# Mutating a nanobody against a MafI family immunity protein

The target is a MafI family immunity protein from an unclassified Pseudomonas, or possibly one domain of it: MHHRNKDLRADFIEVLDEVSTLMSMAYEQLGPVPEDHALAQAGLENGREAVLDYVDHNEASLAFEHLLYMIDEPPLVISKKCRVVLARIATTLEMPFNE

The starting binder is a nanobody (VHH): QVQLVESGGGPVEAGGSLRLSCAASGRTSIIFAMAWFRQAPGKEREFLSVLRGVRGRVSIADSVKGRFTMSRDPAKITVYLQMNGLKPEDTAVYYCAAARRPRGRDYTEPEDYDDWGQGTQVTVSS

The target's site combines helical residues, including A40, E49, A50, D53, Y54, H57, H66 and Y69, with loop residues, including E35, D36, Q41–G43, E45, N46 and E59. All three binding loops of the nanobody, CDR1 to CDR3, reach it. Numbering is sequential along each chain, with no antibody scheme.

All structures and binding effects here are computed, and experiments might disagree. Each variant is compared with its parent, the best design so far, which stays in place unless beaten.

## 1. F32L

The binder's F32, in CDR1, rests against target A42, G43, N46, A50 and H66. Could F32L cost the binder some of its grip?

Yes, the predicted grip loosens greatly, and no reliable pose emerges. This parent may depend on the broad aromatic ring to fill that space.

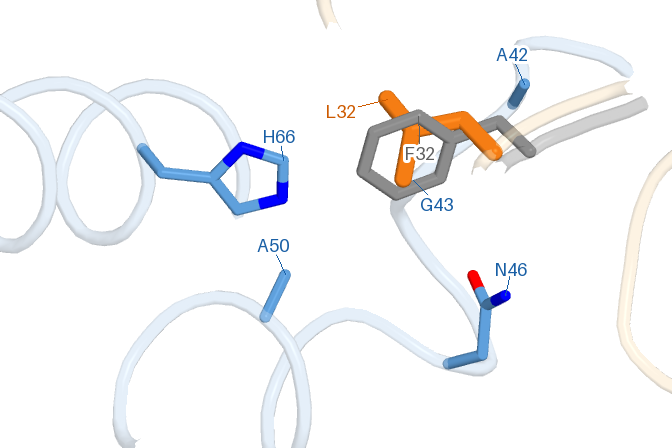
F32L beside target A42, G43, N46, A50 and H66, with the old side chain gray, the new one orange and target residues blue. Only one of the repeated predictions is pictured each time, with dashes for its possible hydrogen bonds; the discussion ignores those that don't recur across predictions.

## 2. S59G and D106R

The binder's S59 (CDR2) hydrogen-bonds to target E35, while D106 (CDR3) has no lasting contact. Are these mutations deleterious to binding?

No, they are predicted to be advantageous, and both carry forward. G59 gives up the hydrogen bond, but R106 forms a salt bridge with E35, and the binder gains packing on target A40 and A42. Reversing a negative charge near an acidic loop plausibly helps, though neither mutation is tested alone.

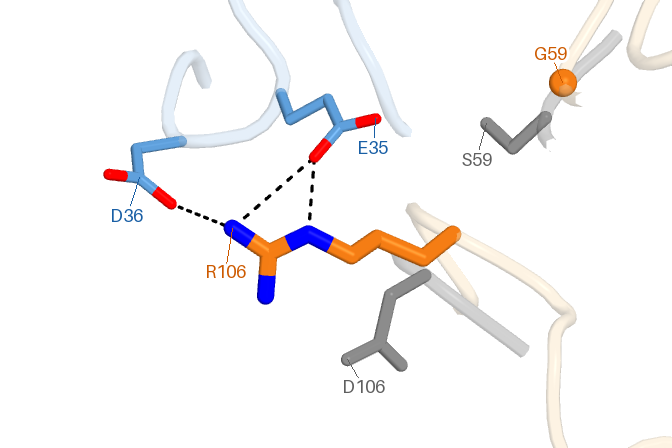
D106R and S59G with target E35 and D36.

## 3. F32L

In the new parent, binder F32 still meets target A42, G43, N46, A50 and H66. Is F32L worth synthesizing for tighter binding?

No, it is predicted to bind far worse. Leucine keeps A42, G43 and H66 but loses N46 and A50, and binder V54, R57 and P102 lose hydrogen bonds. In this setting, the smaller side chain seems to unsettle neighbouring loops.

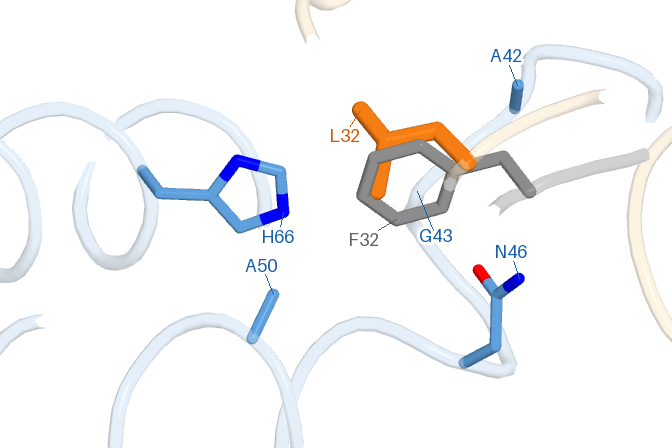
F32L with target A42, G43, N46, A50 and H66.

## 4. R27Q and S29E

In CDR1, binder R27 lies against target H57 and forms salt bridges with D53 and E59; binder S29 also touches D53. Might these mutations weaken the hold?

Yes, the modelled hold is much weaker, with no dependable pose. Removing a positive charge and adding a negative one probably suits this acidic patch poorly.

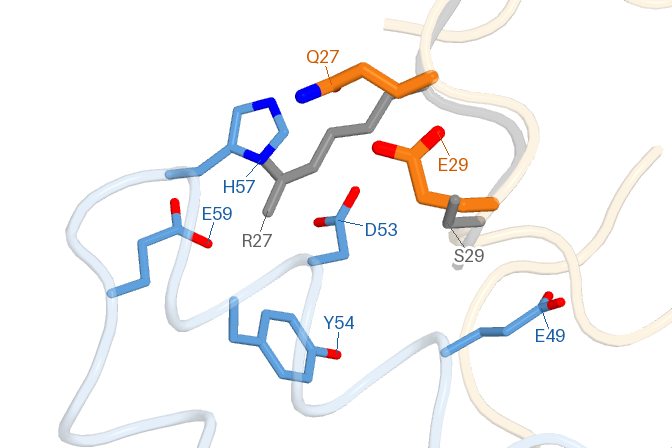
R27Q and S29E, laid onto the parent's pose, near target D53, H57 and E59.

## 5. R105Y and Y107R

In CDR3, binder R105 touches target D36, A40 and Q41 and hydrogen-bonds to the D36 backbone; binder Y107 rests on A42. Is the swap deleterious?

Yes, strongly so in the prediction. Y105 lies along target D36–A38 and hydrogen-bonds to Q41, while R107 finds no stable partner. The new contacts apparently cannot replace the lost backbone bond and packing.

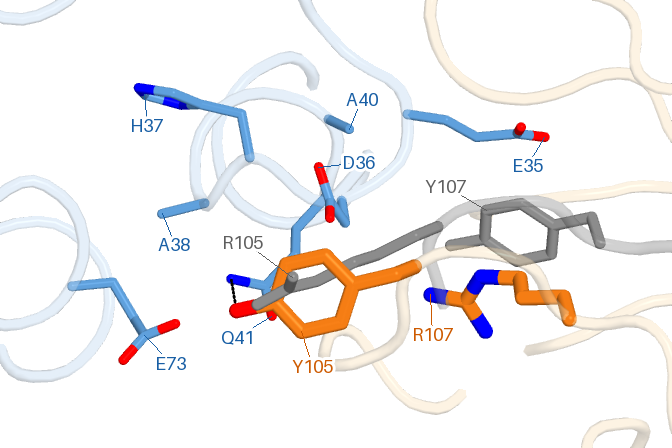
R105Y and Y107R with target D36, H37, A38, A40 and Q41.

## 6. F32L, G104S and R106K

Binder F32 sits between target A42 and H66, G104 (CDR3) grazes target A40–A42, and R106 pairs with target E35. Is this variant worth making?

No, computed binding is far worse, and its placement is uncertain. F32L alone already hurts this parent, so the other mutations cannot be judged.

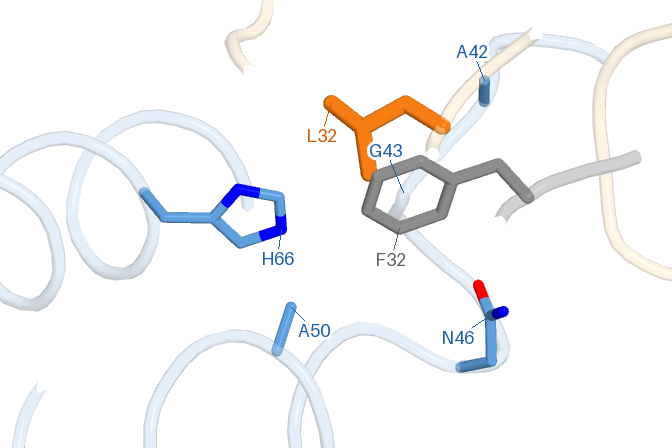
F32L with target A42, G43, N46, A50 and H66.

## 7. R55G and R106Y

Binder R55 (CDR2) touches target Y27 and holds E45 through a salt bridge and a backbone hydrogen bond. Binder R106 pairs with target E35. Could replacing both loosen the grip?

Yes, the predicted grip loosens. G55 keeps only the backbone bond, and Y106 merely brushes target D36. The lost charge pairs are a likely cause, along with lost packing on target A40, A42 and D53.

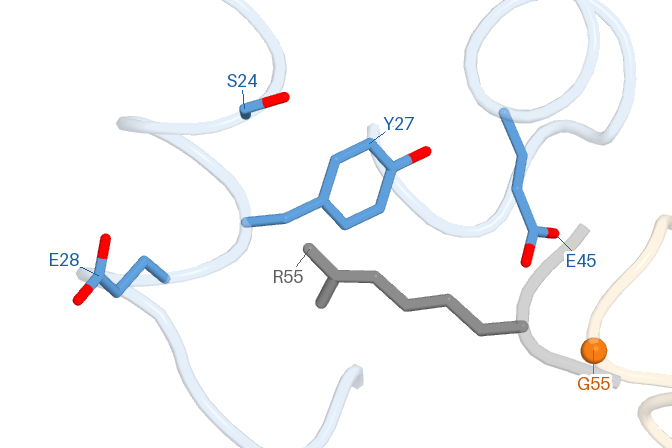
R55G with target Y27 and E45.

## 8. S29G

The binder's S29 sits against target D53. Does S29G harm binding?

Yes, the predicted harm is large, and no trustworthy pose remains. One small contact hardly explains this; glycine may make CDR1 too flexible.

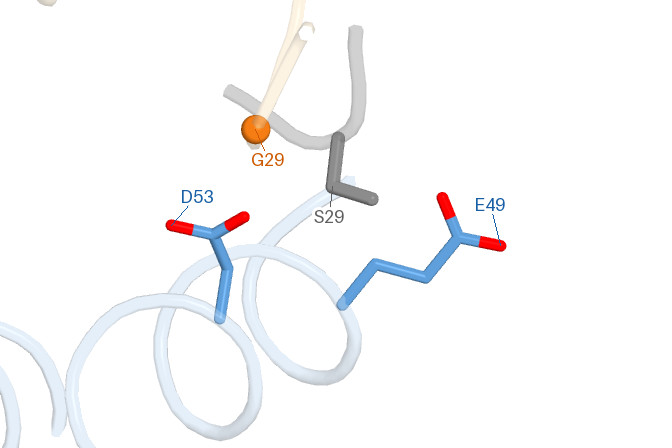
S29G, laid onto the parent's pose, near target E49 and D53.

## 9. V54K

Binder V54, in CDR2, touches target E45 and hydrogen-bonds through its backbone to N46. Is V54K worth synthesizing?

Yes, tighter binding is predicted, and this becomes the parent. Lysine keeps those contacts, hydrogen-bonds to the E45 backbone and forms a salt bridge with target E49. Its long, positive side chain probably helps by reaching a carboxylate that valine cannot.

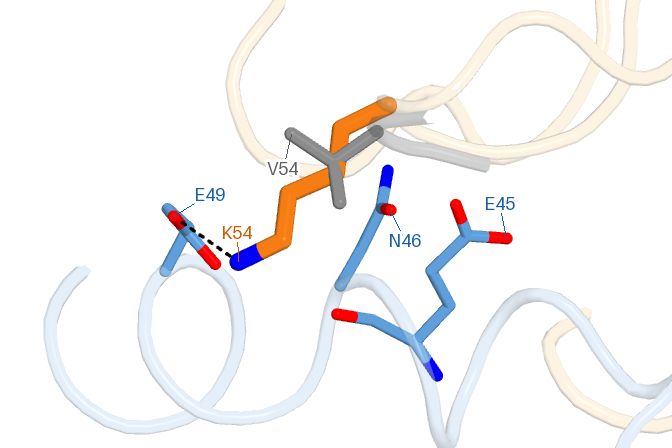
V54K with target E45, N46 and E49.

## 10. F32I, R55G and G104S

Binder F32 covers target A42, G43, N46 and A50, R55 holds target Y27 and E45, and G104 skims target A40–A42. Could these mutations cost some grip?

Yes, a great deal in the model. I32 keeps A42 and G43 and gains a backbone hydrogen bond to N46, but G55 and S104 make no lasting contact. Reduced packing and the missing E45 salt bridge may both contribute.

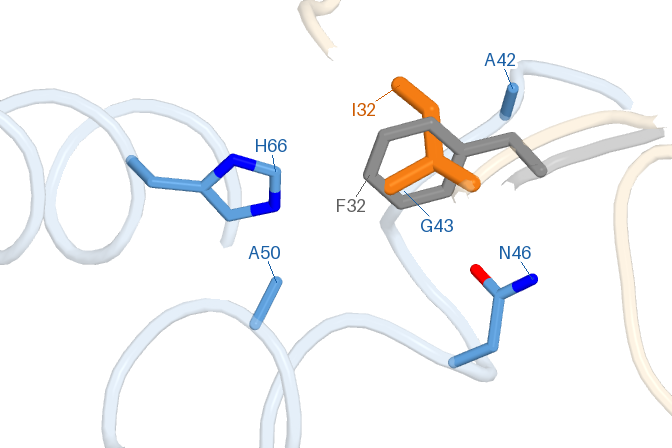
F32I with target A42, G43, N46, A50 and H66.

## 11. K54N and P102W

Binder K54 engages target E45, N46 and E49. Binder P102 (CDR3) rests on target H66, with backbone hydrogen bonds to G43 and Y69. Is this pair of mutations deleterious?

Yes, severely by prediction, leaving no credible pose. Asparagine cannot form the E49 salt bridge, and tryptophan may crowd the site or reshape CDR3.

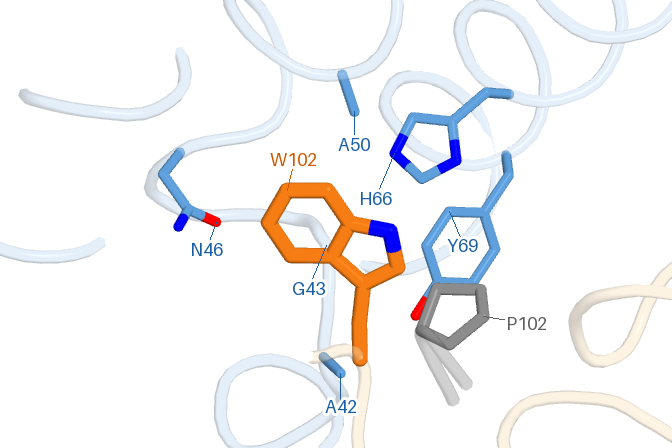
P102W with target G43, H66 and Y69.

## 12. F32L, G59R and Y107Q

Binder F32 contacts target A42, G43, N46 and A50, G59 has no steady partner, and Y107 leans on target A42. Does this variant merit synthesis?

Yes, it is expected to bind better, and all three mutations carry forward. R59 forms salt bridges with target E35 and D36, L32 touches G43 and H66 and bonds to N46 through its backbone, and Q107 only grazes A42. Binder R52 (CDR2) trades its E35 salt bridge for target A40 and A42.

The new charge pairs and rearrangement may accommodate a leucine that hurt earlier parents, but no single mutation can take the credit.

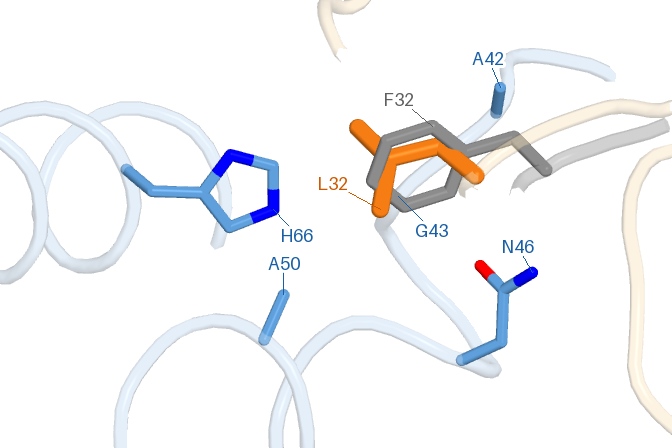
F32L with target A42, G43, N46, A50 and H66.

## 13. R55Y, R59K and R100P

Binder R55 now only brushes target E45, R59 pairs with target E35 and D36, and the backbone of R100 (CDR3) hydrogen-bonds to target Y54. Might these mutations loosen the grip?

Yes, the computed grip falls sharply, and the pose is unreliable. Proline may distort CDR3, and lysine may span the acidic pair less well than arginine.

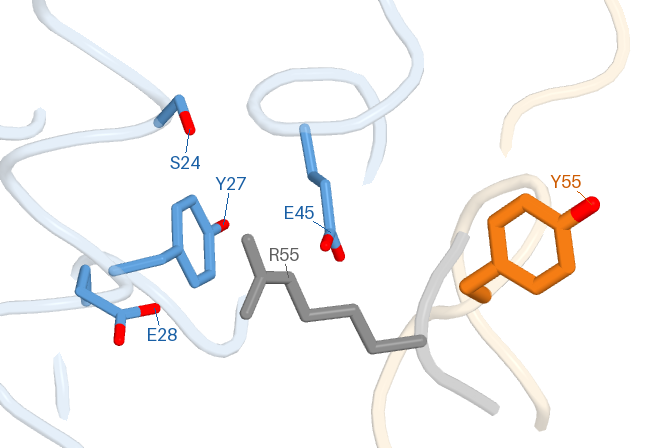
R55Y, laid onto the parent's pose, near target Y27 and E45.

## 14. L32T, R52I and R106N

Binder L32 meets target G43, N46 and H66. Binder R52 hydrogen-bonds to the target's A40 backbone and rests on A42, while R106 now barely reaches target D36. Are these mutations harmful?

Yes, predicted binding is far worse. T32 touches just A42 and G43, I52 keeps only A42, and N106 loses contact. The missing hydrogen bonds and reduced positive charge could both matter.

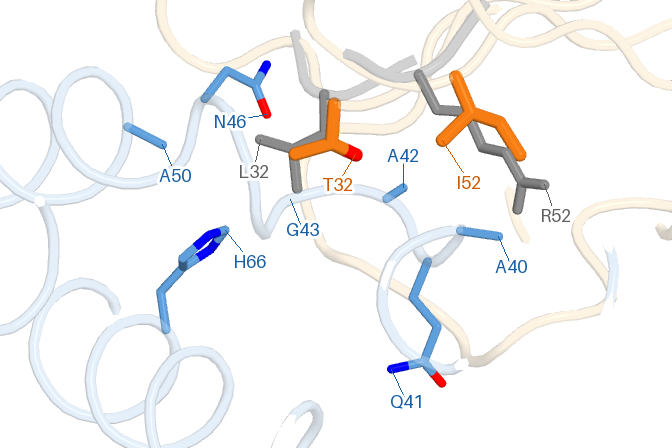
L32T and R52I with target A40, A42, G43, N46 and H66.

## 15. R27E, R52I and G104R

Binder R27 pairs with target D53 and E59, R52 holds target A40 and A42, and G104 grazes target Q41. Is this variant worth making?

No, it is modelled to bind much worse, without a convincing pose. E27 probably repels the acids that arginine attracted, though the other mutations may share the blame.

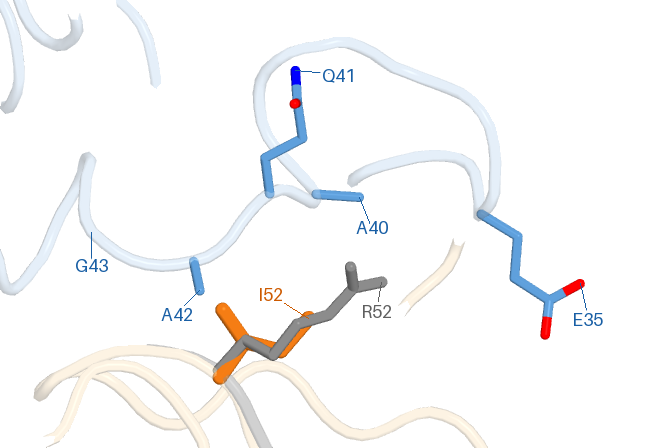
R52I, laid onto the parent's pose, near target A40, Q41 and A42.

## 16. R27S and R57L

Binder R27 pairs with target D53 and E59. Binder R57 (CDR2) lies on target Y27 and V33 and forms a salt bridge with E45. Could these mutations weaken the hold?

Yes, the predicted loss is large, and no firm pose is found. Neutral side chains likely remove electrostatic anchors from both loops at once.

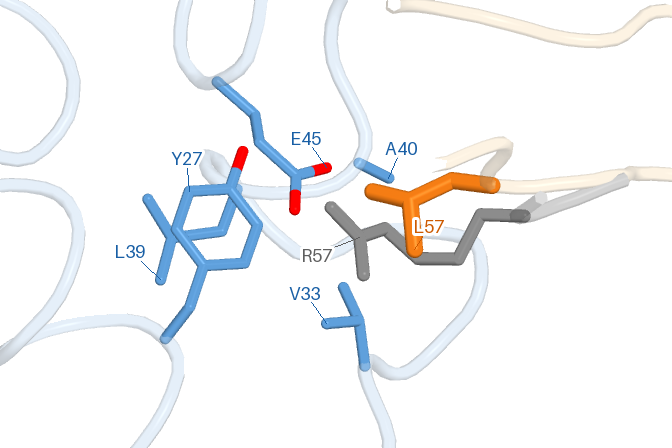
R57L, laid onto the parent's pose, near target Y27, V33 and E45.

## 17. R52G and K54R

Binder R52 holds target A40 and A42, while K54 lies along target E45 and N46 and pairs with E49. Are these mutations deleterious?

Yes, heavily so in the model. R54 keeps the E49 salt bridge but loses its other contacts, and G52 only skims N46. Although binder R106 regains target E35, charge pairing seems unable to replace the close fit.

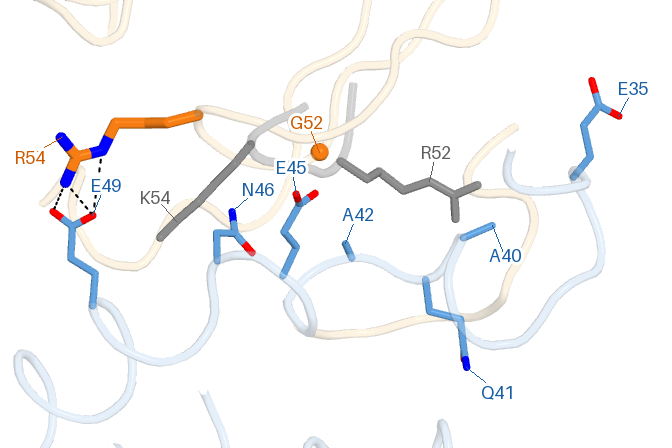
K54R and R52G with target A40, A42, E45, N46 and E49.

## 18. R52V and R106N

Binder R52 bonds to the target's A40 backbone and touches A42; R106 brushes target D36. Is this variant worth synthesizing?

No, far weaker binding is predicted. V52 keeps only A42, N106 has no stable contact, and binder R57 leaves target Y27. Losing the A40 hydrogen bond is a plausible cause, though the reduced positive charge may also count.

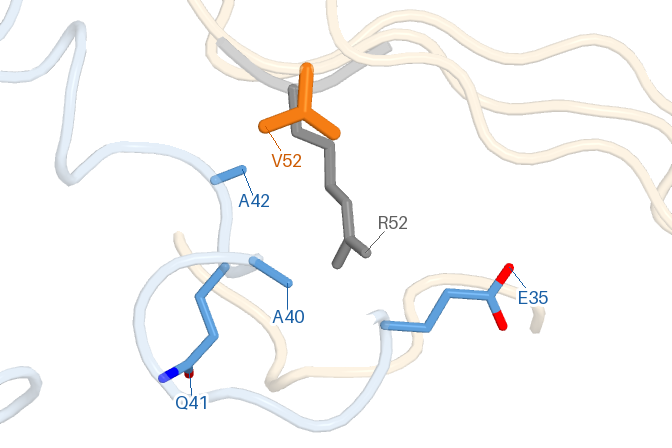
R52V with target E35, A40, Q41 and A42.

## Which design comes out best?

Variant 12, carrying F32L, V54K, S59R, D106R and Y107Q relative to the start, has a confidently modelled interface and is predicted to bind far better than the starting nanobody.

Its sequence is: QVQLVESGGGPVEAGGSLRLSCAASGRTSIILAMAWFRQAPGKEREFLSVLRGKRGRVRIADSVKGRFTMSRDPAKITVYLQMNGLKPEDTAVYYCAAARRPRGRRQTEPEDYDDWGQGTQVTVSS

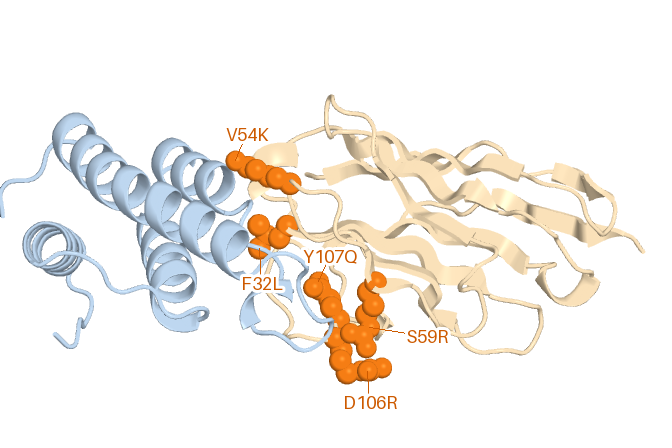
The final complex, with the target pale blue, the binder pale orange and side chains that differ from the start as orange spheres.

## What does this target want from a binder?

The predictions favor long, positive side chains facing the target's acids: binder R27 at D53 and E59, K54 at E49, R57 at E45, and R59 at E35 and D36. Only the gain from K54 is shown in isolation.

They also favor close fit. Binder R52 and R105 donate hydrogen bonds to the target backbone at A40 and D36. Binder S29 and I30 sit against target D53, and P102 against H66 and Y69. Position 32 suits a sizeable hydrophobic residue: phenylalanine in earlier parents, and leucine only alongside G59R and Y107Q.

The predictions argue against glycine at binder position 29, acidic residues facing target D53, and stripping positive charge from the interface. Every variant replacing binder R27 or R52 is predicted to bind far worse, although each carries other mutations too.